Designing a minibinder against a bacterial ArsR family regulator

The target is a bacterial DNA-binding transcriptional regulator of the ArsR family.

Target sequence: MDKQDTLAALAALSQETRLDIFRLLVEAGPEGRAVGRIGEALDLPSATLSFHLKELKHAGLVTVRRESRSLIYSASFSTMTGLIDYLTRNCCAGDPAACGIAPPTAAARKETA

Starting minibinder sequence: GPLVMSIYADMLEFFEEADKLKGDREAQEKLIEKLMAKMKRKRAREAKRGASEEELNKVAEMIKDQKDGYPELIDYLNNN

Computed backbone of the complex, before any changes:
Amino acid sequence: MDKQDTLAALAALSQETRLDIFRLLVEAGPEGRAVGRIGEALDLPSATLSFHLKELKHAGLVTVRRESRSLIYSASFSTMTGLIDYLTRNCCAGDPAACGIAPPTAAARKETA
Amino acid sequence: GPLVMSIYADMLEFFEEADKLKGDREAQEKLIEKLMAKMKRKRAREAKRGASEEELNKVAEMIKDQKDGYPELIDYLNNN
């Protein structure tokens, strides 16, 4: 991600409802969640939910797919990873370990590879 | 259910199109009218086909949310 993409993602997450939606979708994992289930879980008015999902999608934070007649939203792991990588790039005067930032463990690498 | 999800799809398409019409409030308001009419027609059609009372009531709530909330959401959209 570049600086402009990072700013867009941060701006989209700087709103309570969008943050709640994003967190719910992160917790749902790659399977995602149907839009109606998101609304039920967060007790959101449908117009409000639909607007915020559009904002999150335009910022690249969520993706949508159609399964039969359902719209399934998922958090974009690649966007989230790219955001974290941009924010921590060359951190700690080039020594991430000095700040408690360690490379992925063998267990974490196994889960991703 | 399938009716509620179809209505969500229509609402999401509305906001995508409304965003493309940013700054043209007259066009956005016409789009709102078309969406509201479509939602009402879908609800009426599915009621004749025996859709559950719960699903029909949820769609009525969604139509009300759109009617009550549109001016403020459109203002937000056009200013952000």
């Amino acid at each position: 991600m570049d600086k402009q993409d990072t700013l867009a993602a941060l701006a989209a997450l700087s709103q309570e409802t969008r943050l709640d939606i994003f967190r719910l979708l992160v917790e749902a994992g790659p399977e995602g969640r149907a839009v109606g289930r998101i609304g039920e879980a967060l007790d959101l008015p449908s117009a409000t939910l639909s607007f915020h999902l559009k904002e999150l999608k335009h910022a690249g934070l969520v993706t949508v797919r159609r399964e039969s007649r359902s719209l399934i939203y998922s958090a974009s792991f690649s966007t989230m990873t790219g955001l974290i990588d941009y924010l921590t790039r060359n951190c700690c005067a080039g020594d991430p370990a000095a700040c408690g930032i360690a490379p992925p463990t063998a267990a974490a690498r196994k889960e991703t590879a | 259910g399938p009716l509620v999800m179809s209505i969500y799809a229509d609402m999401l398409e509305f906001f995508e199109e409304a965003d493309k019409l940013k700054g043209d409030r007259e066009a956005q308001e016409k789009l709102i009218e078309k969406l509201m009419a479509k939602m009402k027609r879908k609800r009426a059609r599915e009621a004749k086909r025996g859709a559950s009372e719960e699903e029909l009531n949820k769609v009525a709530e969604m139509i009300k949310d759109q009617k009550d909330g549109y001016p403020e959401l459109i203002d937000y959209l056009n200013n952000n």

All structures and binding outcomes here come from computed predictions, not measurements.

What happens when the binder's alanine 9 is mutated to glutamate?

Result: The mutation is predicted to stabilize the complex, and this variant becomes the incumbent, the best design so far and the basis for further mutations. Ala9, in helix 1, only grazes the target's Leu71. Glutamate rests against that leucine and forms a salt bridge with the target's Arg66, so the gain probably comes from both its reach and its negative charge.

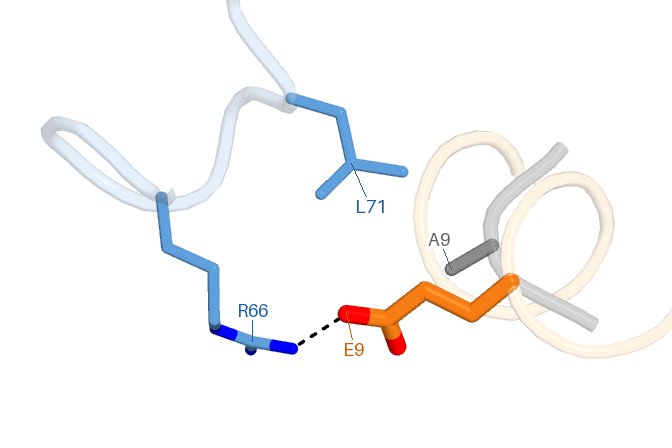
Binder alanine 9 to glutamate, with the old side chain in gray, the new one in orange, and the target's Arg66 and Leu71 in blue. These views use one predicted model apiece and draw its polar contacts as dashes; the text counts only contacts that most of the models share.

How does the binder fare with glutamate 16 to glutamine?

Result: This is predicted to be deleterious, and the incumbent stays. Glu16, in helix 1, forms a salt bridge with the target's Lys57. Glutamine is similar in size but uncharged, which suggests that the charge matters, although the variant cannot be placed reliably on the target.

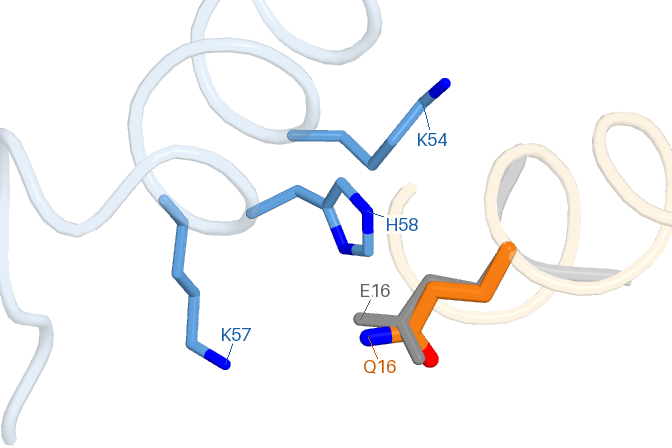
Binder glutamate 16 to glutamine, with the target's Lys54, Lys57 and His58.

What is the effect of changing the binder's glutamate 9 to tyrosine?

Result: The change is predicted to destabilize the complex, so Glu9 remains. No dependable binding arrangement emerges for the variant. A neutral ring cannot replace the salt bridge to the target's Arg66, and it may also fit less well beside the target's Leu71.

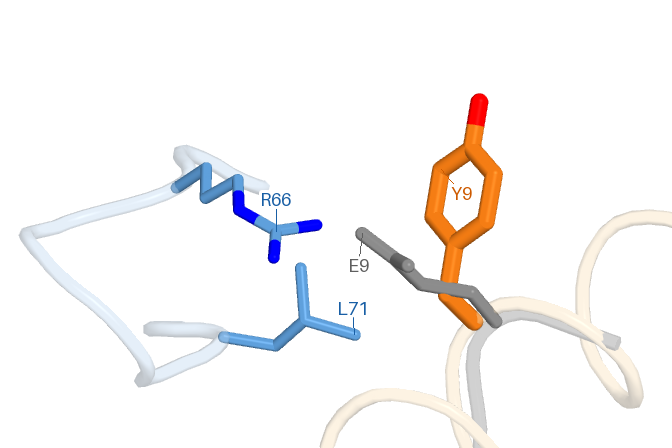
Binder glutamate 9 to tyrosine, with the target's Arg66 and Leu71.

What about phenylalanine 15 to tyrosine, in the binder's helix 1?

Result: A large stabilization is predicted, and the variant becomes the incumbent. Phe15 lies against the target's Ala47, Ser50, Phe51 and Lys54, while Tyr15 touches only Phe51 and Lys54. Elsewhere, the binder's Asp65 gains a hydrogen bond to the backbone of the target's Ser46. The added hydroxyl may shift how the binder sits, but these contacts do not readily explain so large a gain.

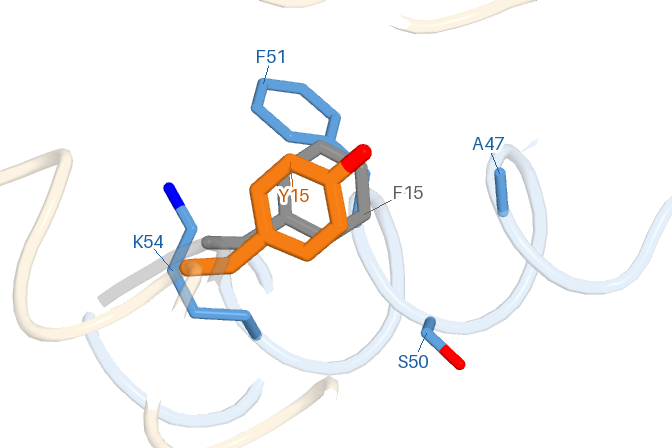
Binder phenylalanine 15 to tyrosine, with the target's Ala47, Ser50, Phe51 and Lys54.

What follows from mutating the binder's leucine 12 to isoleucine?

Result: The mutation is predicted to be beneficial and is carried forward. Leu12, in helix 1, contacts the target's Lys54 and Lys57, whereas Ile12 meets the target's Ser50 and Tyr73. Both side chains are hydrophobic and equal in size, so isoleucine's branching nearer the backbone probably suits the shape of this surface better.

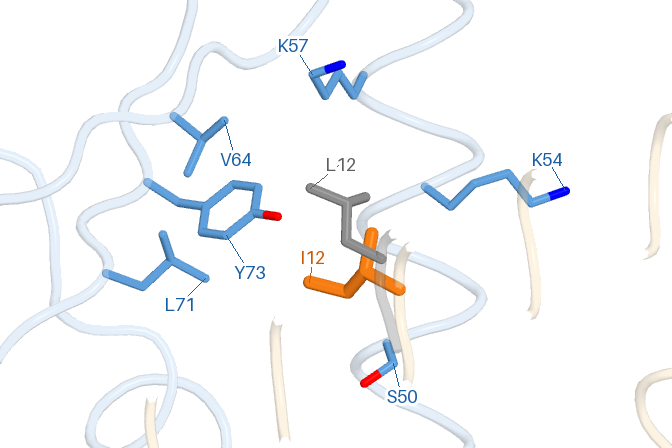
Binder leucine 12 to isoleucine, with target residues including Ser50, Lys54, Lys57 and Tyr73.

How does aspartate 65 to histidine, in the binder's helix 3, compare with the incumbent?

Result: It is predicted to destabilize the complex and is not kept. Asp65 touches the target's Pro45 and hydrogen bonds to the backbone of the neighboring Ser46. Histidine keeps only the proline contact. A small hydrogen bond acceptor may be better suited to the exposed backbone at the start of this target helix.

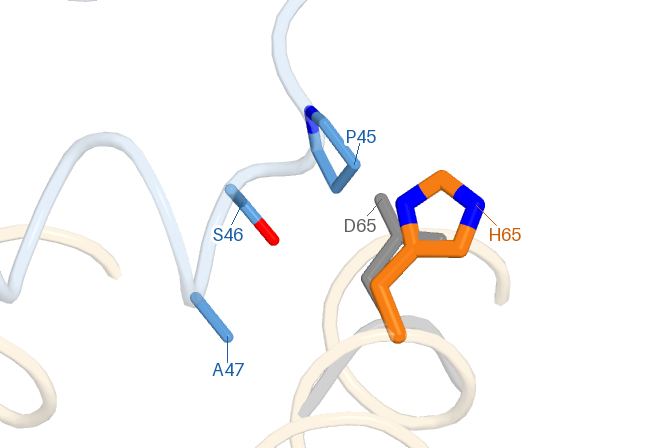
Binder aspartate 65 to histidine, with the target's Pro45, Ser46 and Ala47.

What if the binder takes both glutamate 9 to aspartate and aspartate 65 to asparagine?

Result: The pair is predicted to be strongly deleterious, and neither mutation is kept. The shorter Asp9 retains the salt bridge to the target's Arg66 but no longer reaches its Leu71. Asn65 keeps the contacts with the target's Pro45 and Ser46 backbone, adding hydrogen bonds to the Ser46 side chain and Ala47 backbone. Lost packing at position 9 or lost charge at 65 could outweigh these bonds, but the two effects cannot be separated.

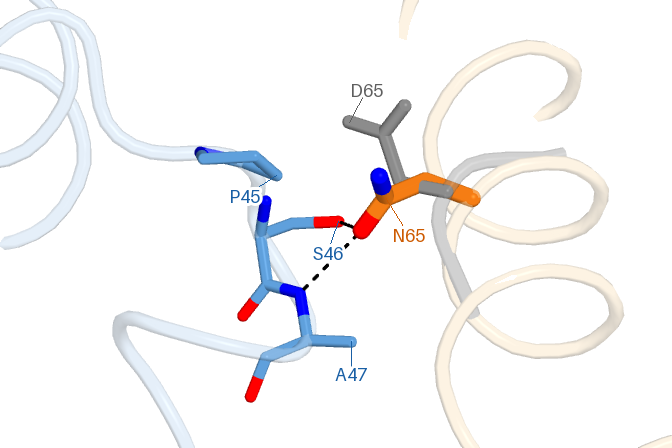
Binder aspartate 65 to asparagine, with the target's Pro45, Ser46 and Ala47.

What does aspartate 19 to glutamate do in the binder's helix 1?

Result: The complex is predicted to be destabilized, so Asp19 stays. Either acid forms a salt bridge with the target's Lys54 while lying near the like charge of its Glu55. In the variant, the binder's Glu16 trades its salt bridge to the target's Lys57 for a hydrogen bond to His58. Binder Met11 and Tyr15 lose touch with target Ala47 and Ser50, respectively, while binder Tyr8 picks up Ser50. The longer side chain may unsettle the surrounding interface.

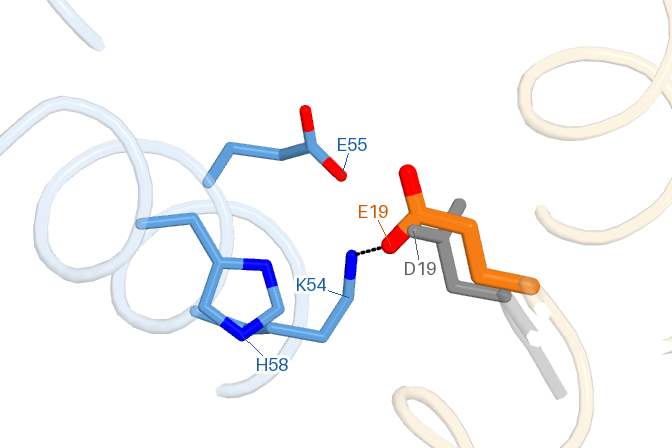
Binder aspartate 19 to glutamate, with the target's Lys54, Glu55 and His58.

What happens with tyrosine 76 to valine, in the binder's helix 3?

Result: The mutation is predicted to be neutral, and the incumbent is retained. Tyr76 rests on the target's Phe51, which the smaller valine hardly reaches. This contact appears dispensable, perhaps because other binder side chains also cover that ring.

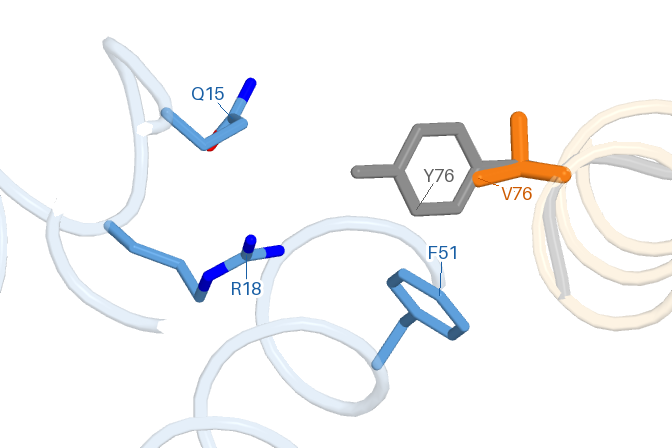
Binder tyrosine 76 to valine, with the target's Gln15, Arg18 and Phe51.

How does the binder respond to glutamate 9 to tyrosine together with glutamate 16 to glycine?

Result: Strong destabilization is predicted, and the variant is dropped. In the incumbent, Glu9 engages the target's Arg66 and Leu71, and Glu16 its Lys54 and Lys57. The variant's placement is uncertain, but neither replacement can form a salt bridge, and glycine tends to weaken helices. The outcome agrees with the earlier single mutations that remove these charges.

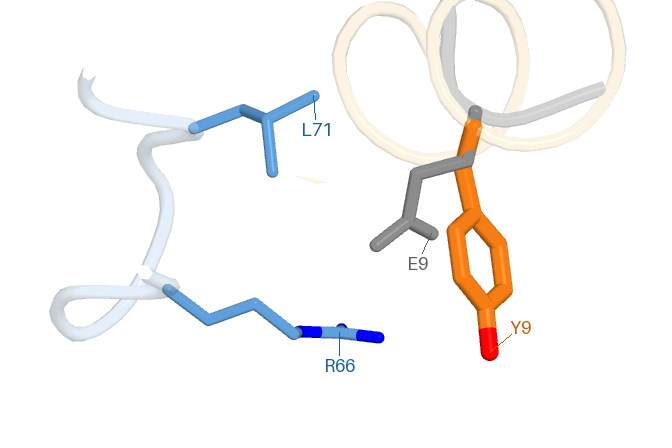
Binder glutamate 9 to tyrosine, overlaid on the incumbent's pose, with the target's Arg66 and Leu71.

What comes of combining methionine 5 to aspartate with leucine 73 to tyrosine in the binder?

Result: Together they are predicted to be strongly beneficial, and this variant becomes the incumbent. Met5, in helix 1, lies against the target's Arg66, Arg69, Ser70 and Leu71. Asp5 instead touches the target's Val35 and Leu71 and hydrogen bonds to the backbone of Gly36 and Leu71. In helix 3, the binder's Tyr73 preserves the leucine's contacts with target Ala47 and Phe51, adding packing and a hydrogen bond to Thr48.

Binder Tyr8, Ile12 and Asp19 also gain packing against target Gly36, Leu53 and Lys54, respectively. Binder Met11 and Glu16 lose theirs against target Ala47 and Lys54, and binder Asp65 loses its hydrogen bond. The new polar contacts plausibly seat the binder better, but neither mutation can be credited alone.

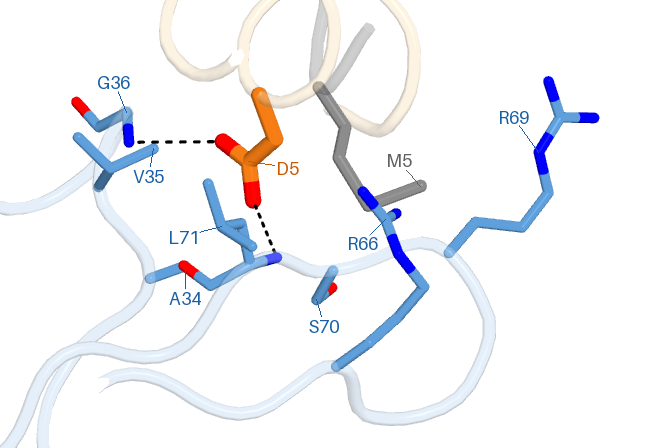
Binder methionine 5 to aspartate, with target residues including Val35, Gly36, Arg69 and Leu71.

What is the effect of mutating the binder's isoleucine 12 to lysine?

Result: This is predicted to destabilize the complex greatly, so Ile12 remains. The isoleucine nestles among the target's Ser50, Leu53, Lys54 and Tyr73. The lysine variant yields no trustworthy arrangement, but a positive charge is likely a poor match for a partly hydrophobic patch bordered by target lysines.

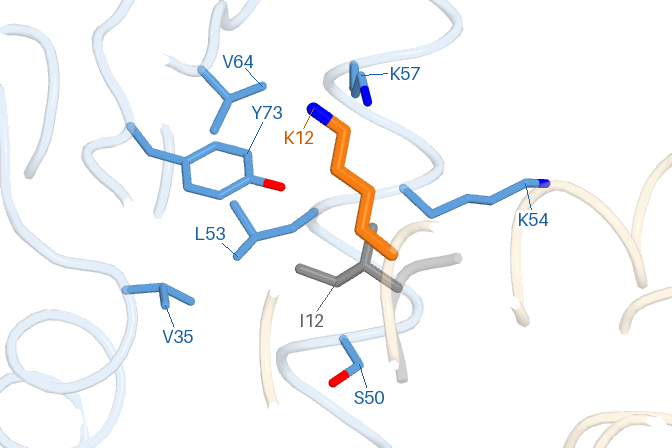
Binder isoleucine 12 to lysine, overlaid on the incumbent's pose, with target residues including Ser50, Leu53, Lys54 and Tyr73.

What happens on returning the binder's tyrosine 15 to phenylalanine?

Result: The reversal is predicted to be neutral, and the incumbent keeps Tyr15. Both rings contact the target's Ser50, Phe51 and Lys54, and phenylalanine also reaches Ala47. The hydroxyl seems unnecessary here, so tyrosine's earlier advantage may depend on the rest of the interface, which has since changed.

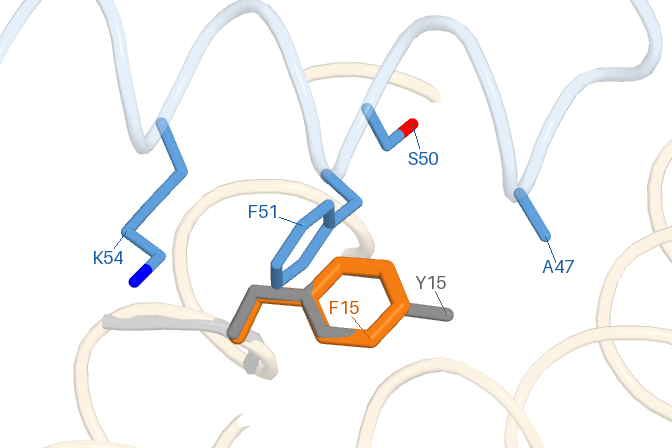
Binder tyrosine 15 to phenylalanine, with the target's Ala47, Ser50, Phe51 and Lys54.

How do aspartate 5 to glutamate and methionine 11 to glutamine fare together in the binder's helix 1?

Result: The combination is predicted to be highly deleterious and is discarded. Glu5 keeps the backbone hydrogen bonds to the target's Gly36 and Leu71, but its packing moves from Val35 and Leu71 to Ser70. Gln11 touches the target's Ser46, as Met11 does, and adds hydrogen bonds to Ser46 and Ser50. Meanwhile, binder Ile12 loses packing against target Leu53 and Lys54, and binder Asp19 against Lys54. The added hydrogen bonds apparently cannot offset the looser fit, whichever mutation causes it.

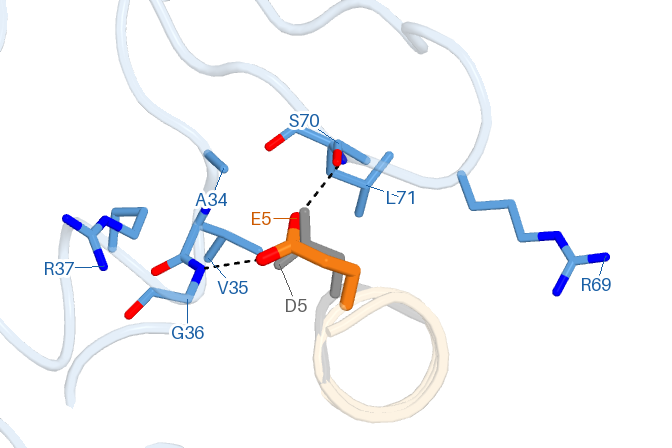
Binder aspartate 5 to glutamate, with target residues including Val35, Gly36, Ser70 and Leu71.

What about changing the binder's tyrosine 73 to histidine?

Result: A neutral effect is predicted, leaving the incumbent in place. Histidine still lies against the target's Ala47 and Phe51 but gives up the tyrosine's packing and hydrogen bond with Thr48. Those Thr48 contacts therefore seem inessential.

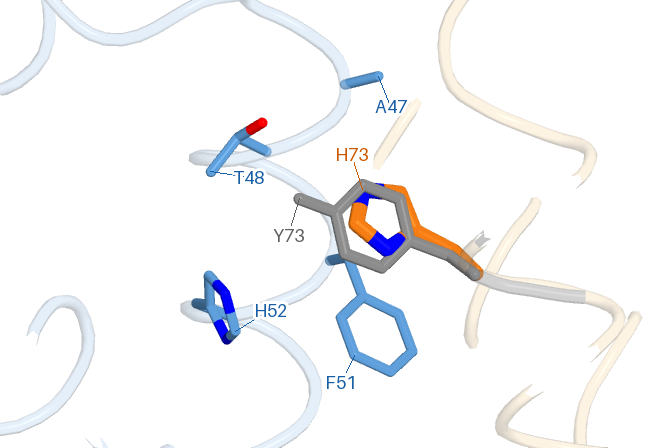
Binder tyrosine 73 to histidine, with the target's Ala47, Thr48, Phe51 and His52.

What follows from tyrosine 8 to glutamate plus isoleucine 12 to threonine, both in the binder's helix 1?

Result: The mutations are predicted to destabilize the complex severely and are not kept. Tyr8 covers the target's Val35, Gly36, Ser46 and Leu49, while Ile12 meets its Ser50, Leu53, Lys54 and Tyr73. Smaller, more polar residues probably sacrifice much of this packing, though the variant's modelled position is too uncertain to show it.

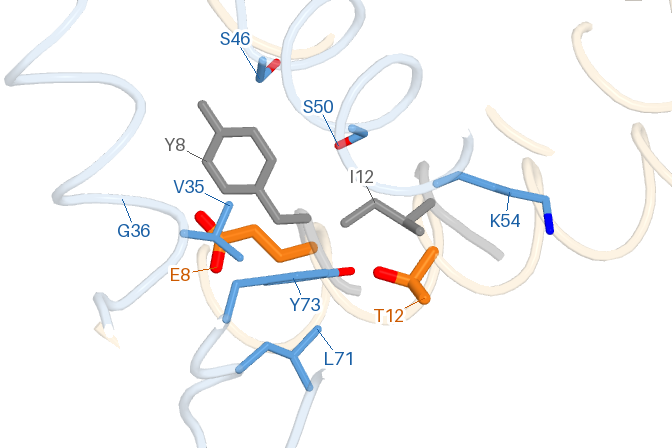
Binder tyrosine 8 to glutamate and isoleucine 12 to threonine, with target residues including Val35, Ser46, Ser50 and Tyr73.

How does the binder fare with aspartate 5 to leucine and tyrosine 8 to histidine?

Result: This pair is predicted to be strongly deleterious, and the incumbent stands. Leu5 touches the target's Arg66, Ser70 and Leu71, but its side chain cannot make aspartate's hydrogen bonds. His8 keeps only the target's Val35, losing Gly36, Ser46 and Leu49, and binder Ile12 loses contact with target Leu53 and Lys54. Either mutation, or both, could be responsible.

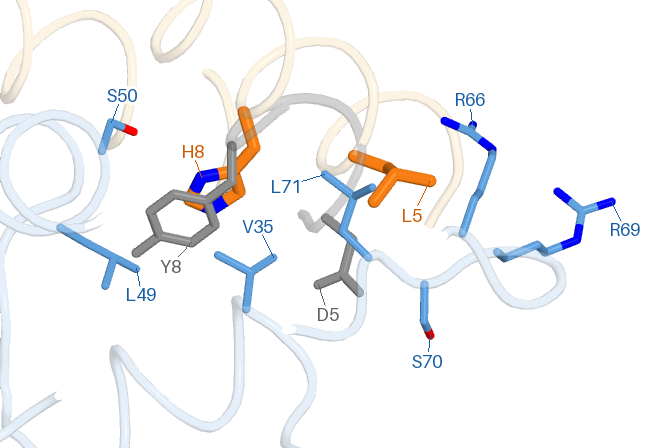
Binder aspartate 5 to leucine and tyrosine 8 to histidine, with target residues including Val35, Leu49, Arg66 and Leu71.

The best design overall carries methionine 5 to aspartate, alanine 9 to glutamate, leucine 12 to isoleucine, phenylalanine 15 to tyrosine and leucine 73 to tyrosine. Its interface is modelled with confidence, and its complex is predicted to be far more stable than that of the starting design.

Final minibinder sequence: GPLVDSIYEDMIEFYEEADKLKGDREAQEKLIEKLMAKMKRKRAREAKRGASEEELNKVAEMIKDQKDGYPEYIDYLNNN

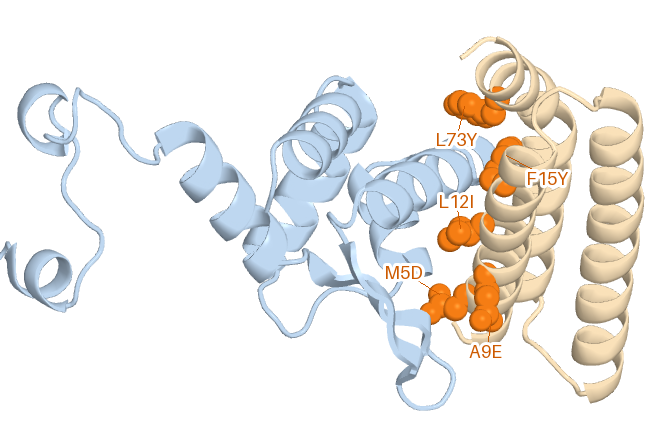
The whole final complex, with the target in pale blue, the binder in pale orange, and side chains that differ from the start as orange spheres.

The predictions favor a binder whose helix 1 combines central packing with flanking acids. Binder Tyr8 supplies a large ring against the target's Val35 and Leu49, and Ile12 a branched hydrophobic group against the target's Leu53 and Tyr73. Position 15 sets an aromatic ring on the target's Phe51, with tyrosine or phenylalanine serving in the final design. Among the binder's acids, Asp5 bonds to the target backbone at Gly36 and Leu71, while Glu9, Glu16 and Asp19 pair with the target's Arg66, Lys57 and Lys54, respectively.

The binder's helix 3 adds packing around the target's Ala47 and Phe51. It tolerates histidine at 73 or valine at 76, although aspartate is favored over histidine at 65. The predictions disfavor removing the binder's charge at 9 or 16, placing lysine at 12 and lengthening Asp19. On the less direct evidence of paired mutations, they also disfavor shrinking Tyr8, replacing Asp5 or shortening Glu9, and they do not reward extra hydrogen bonds gained at the expense of packing around Ile12.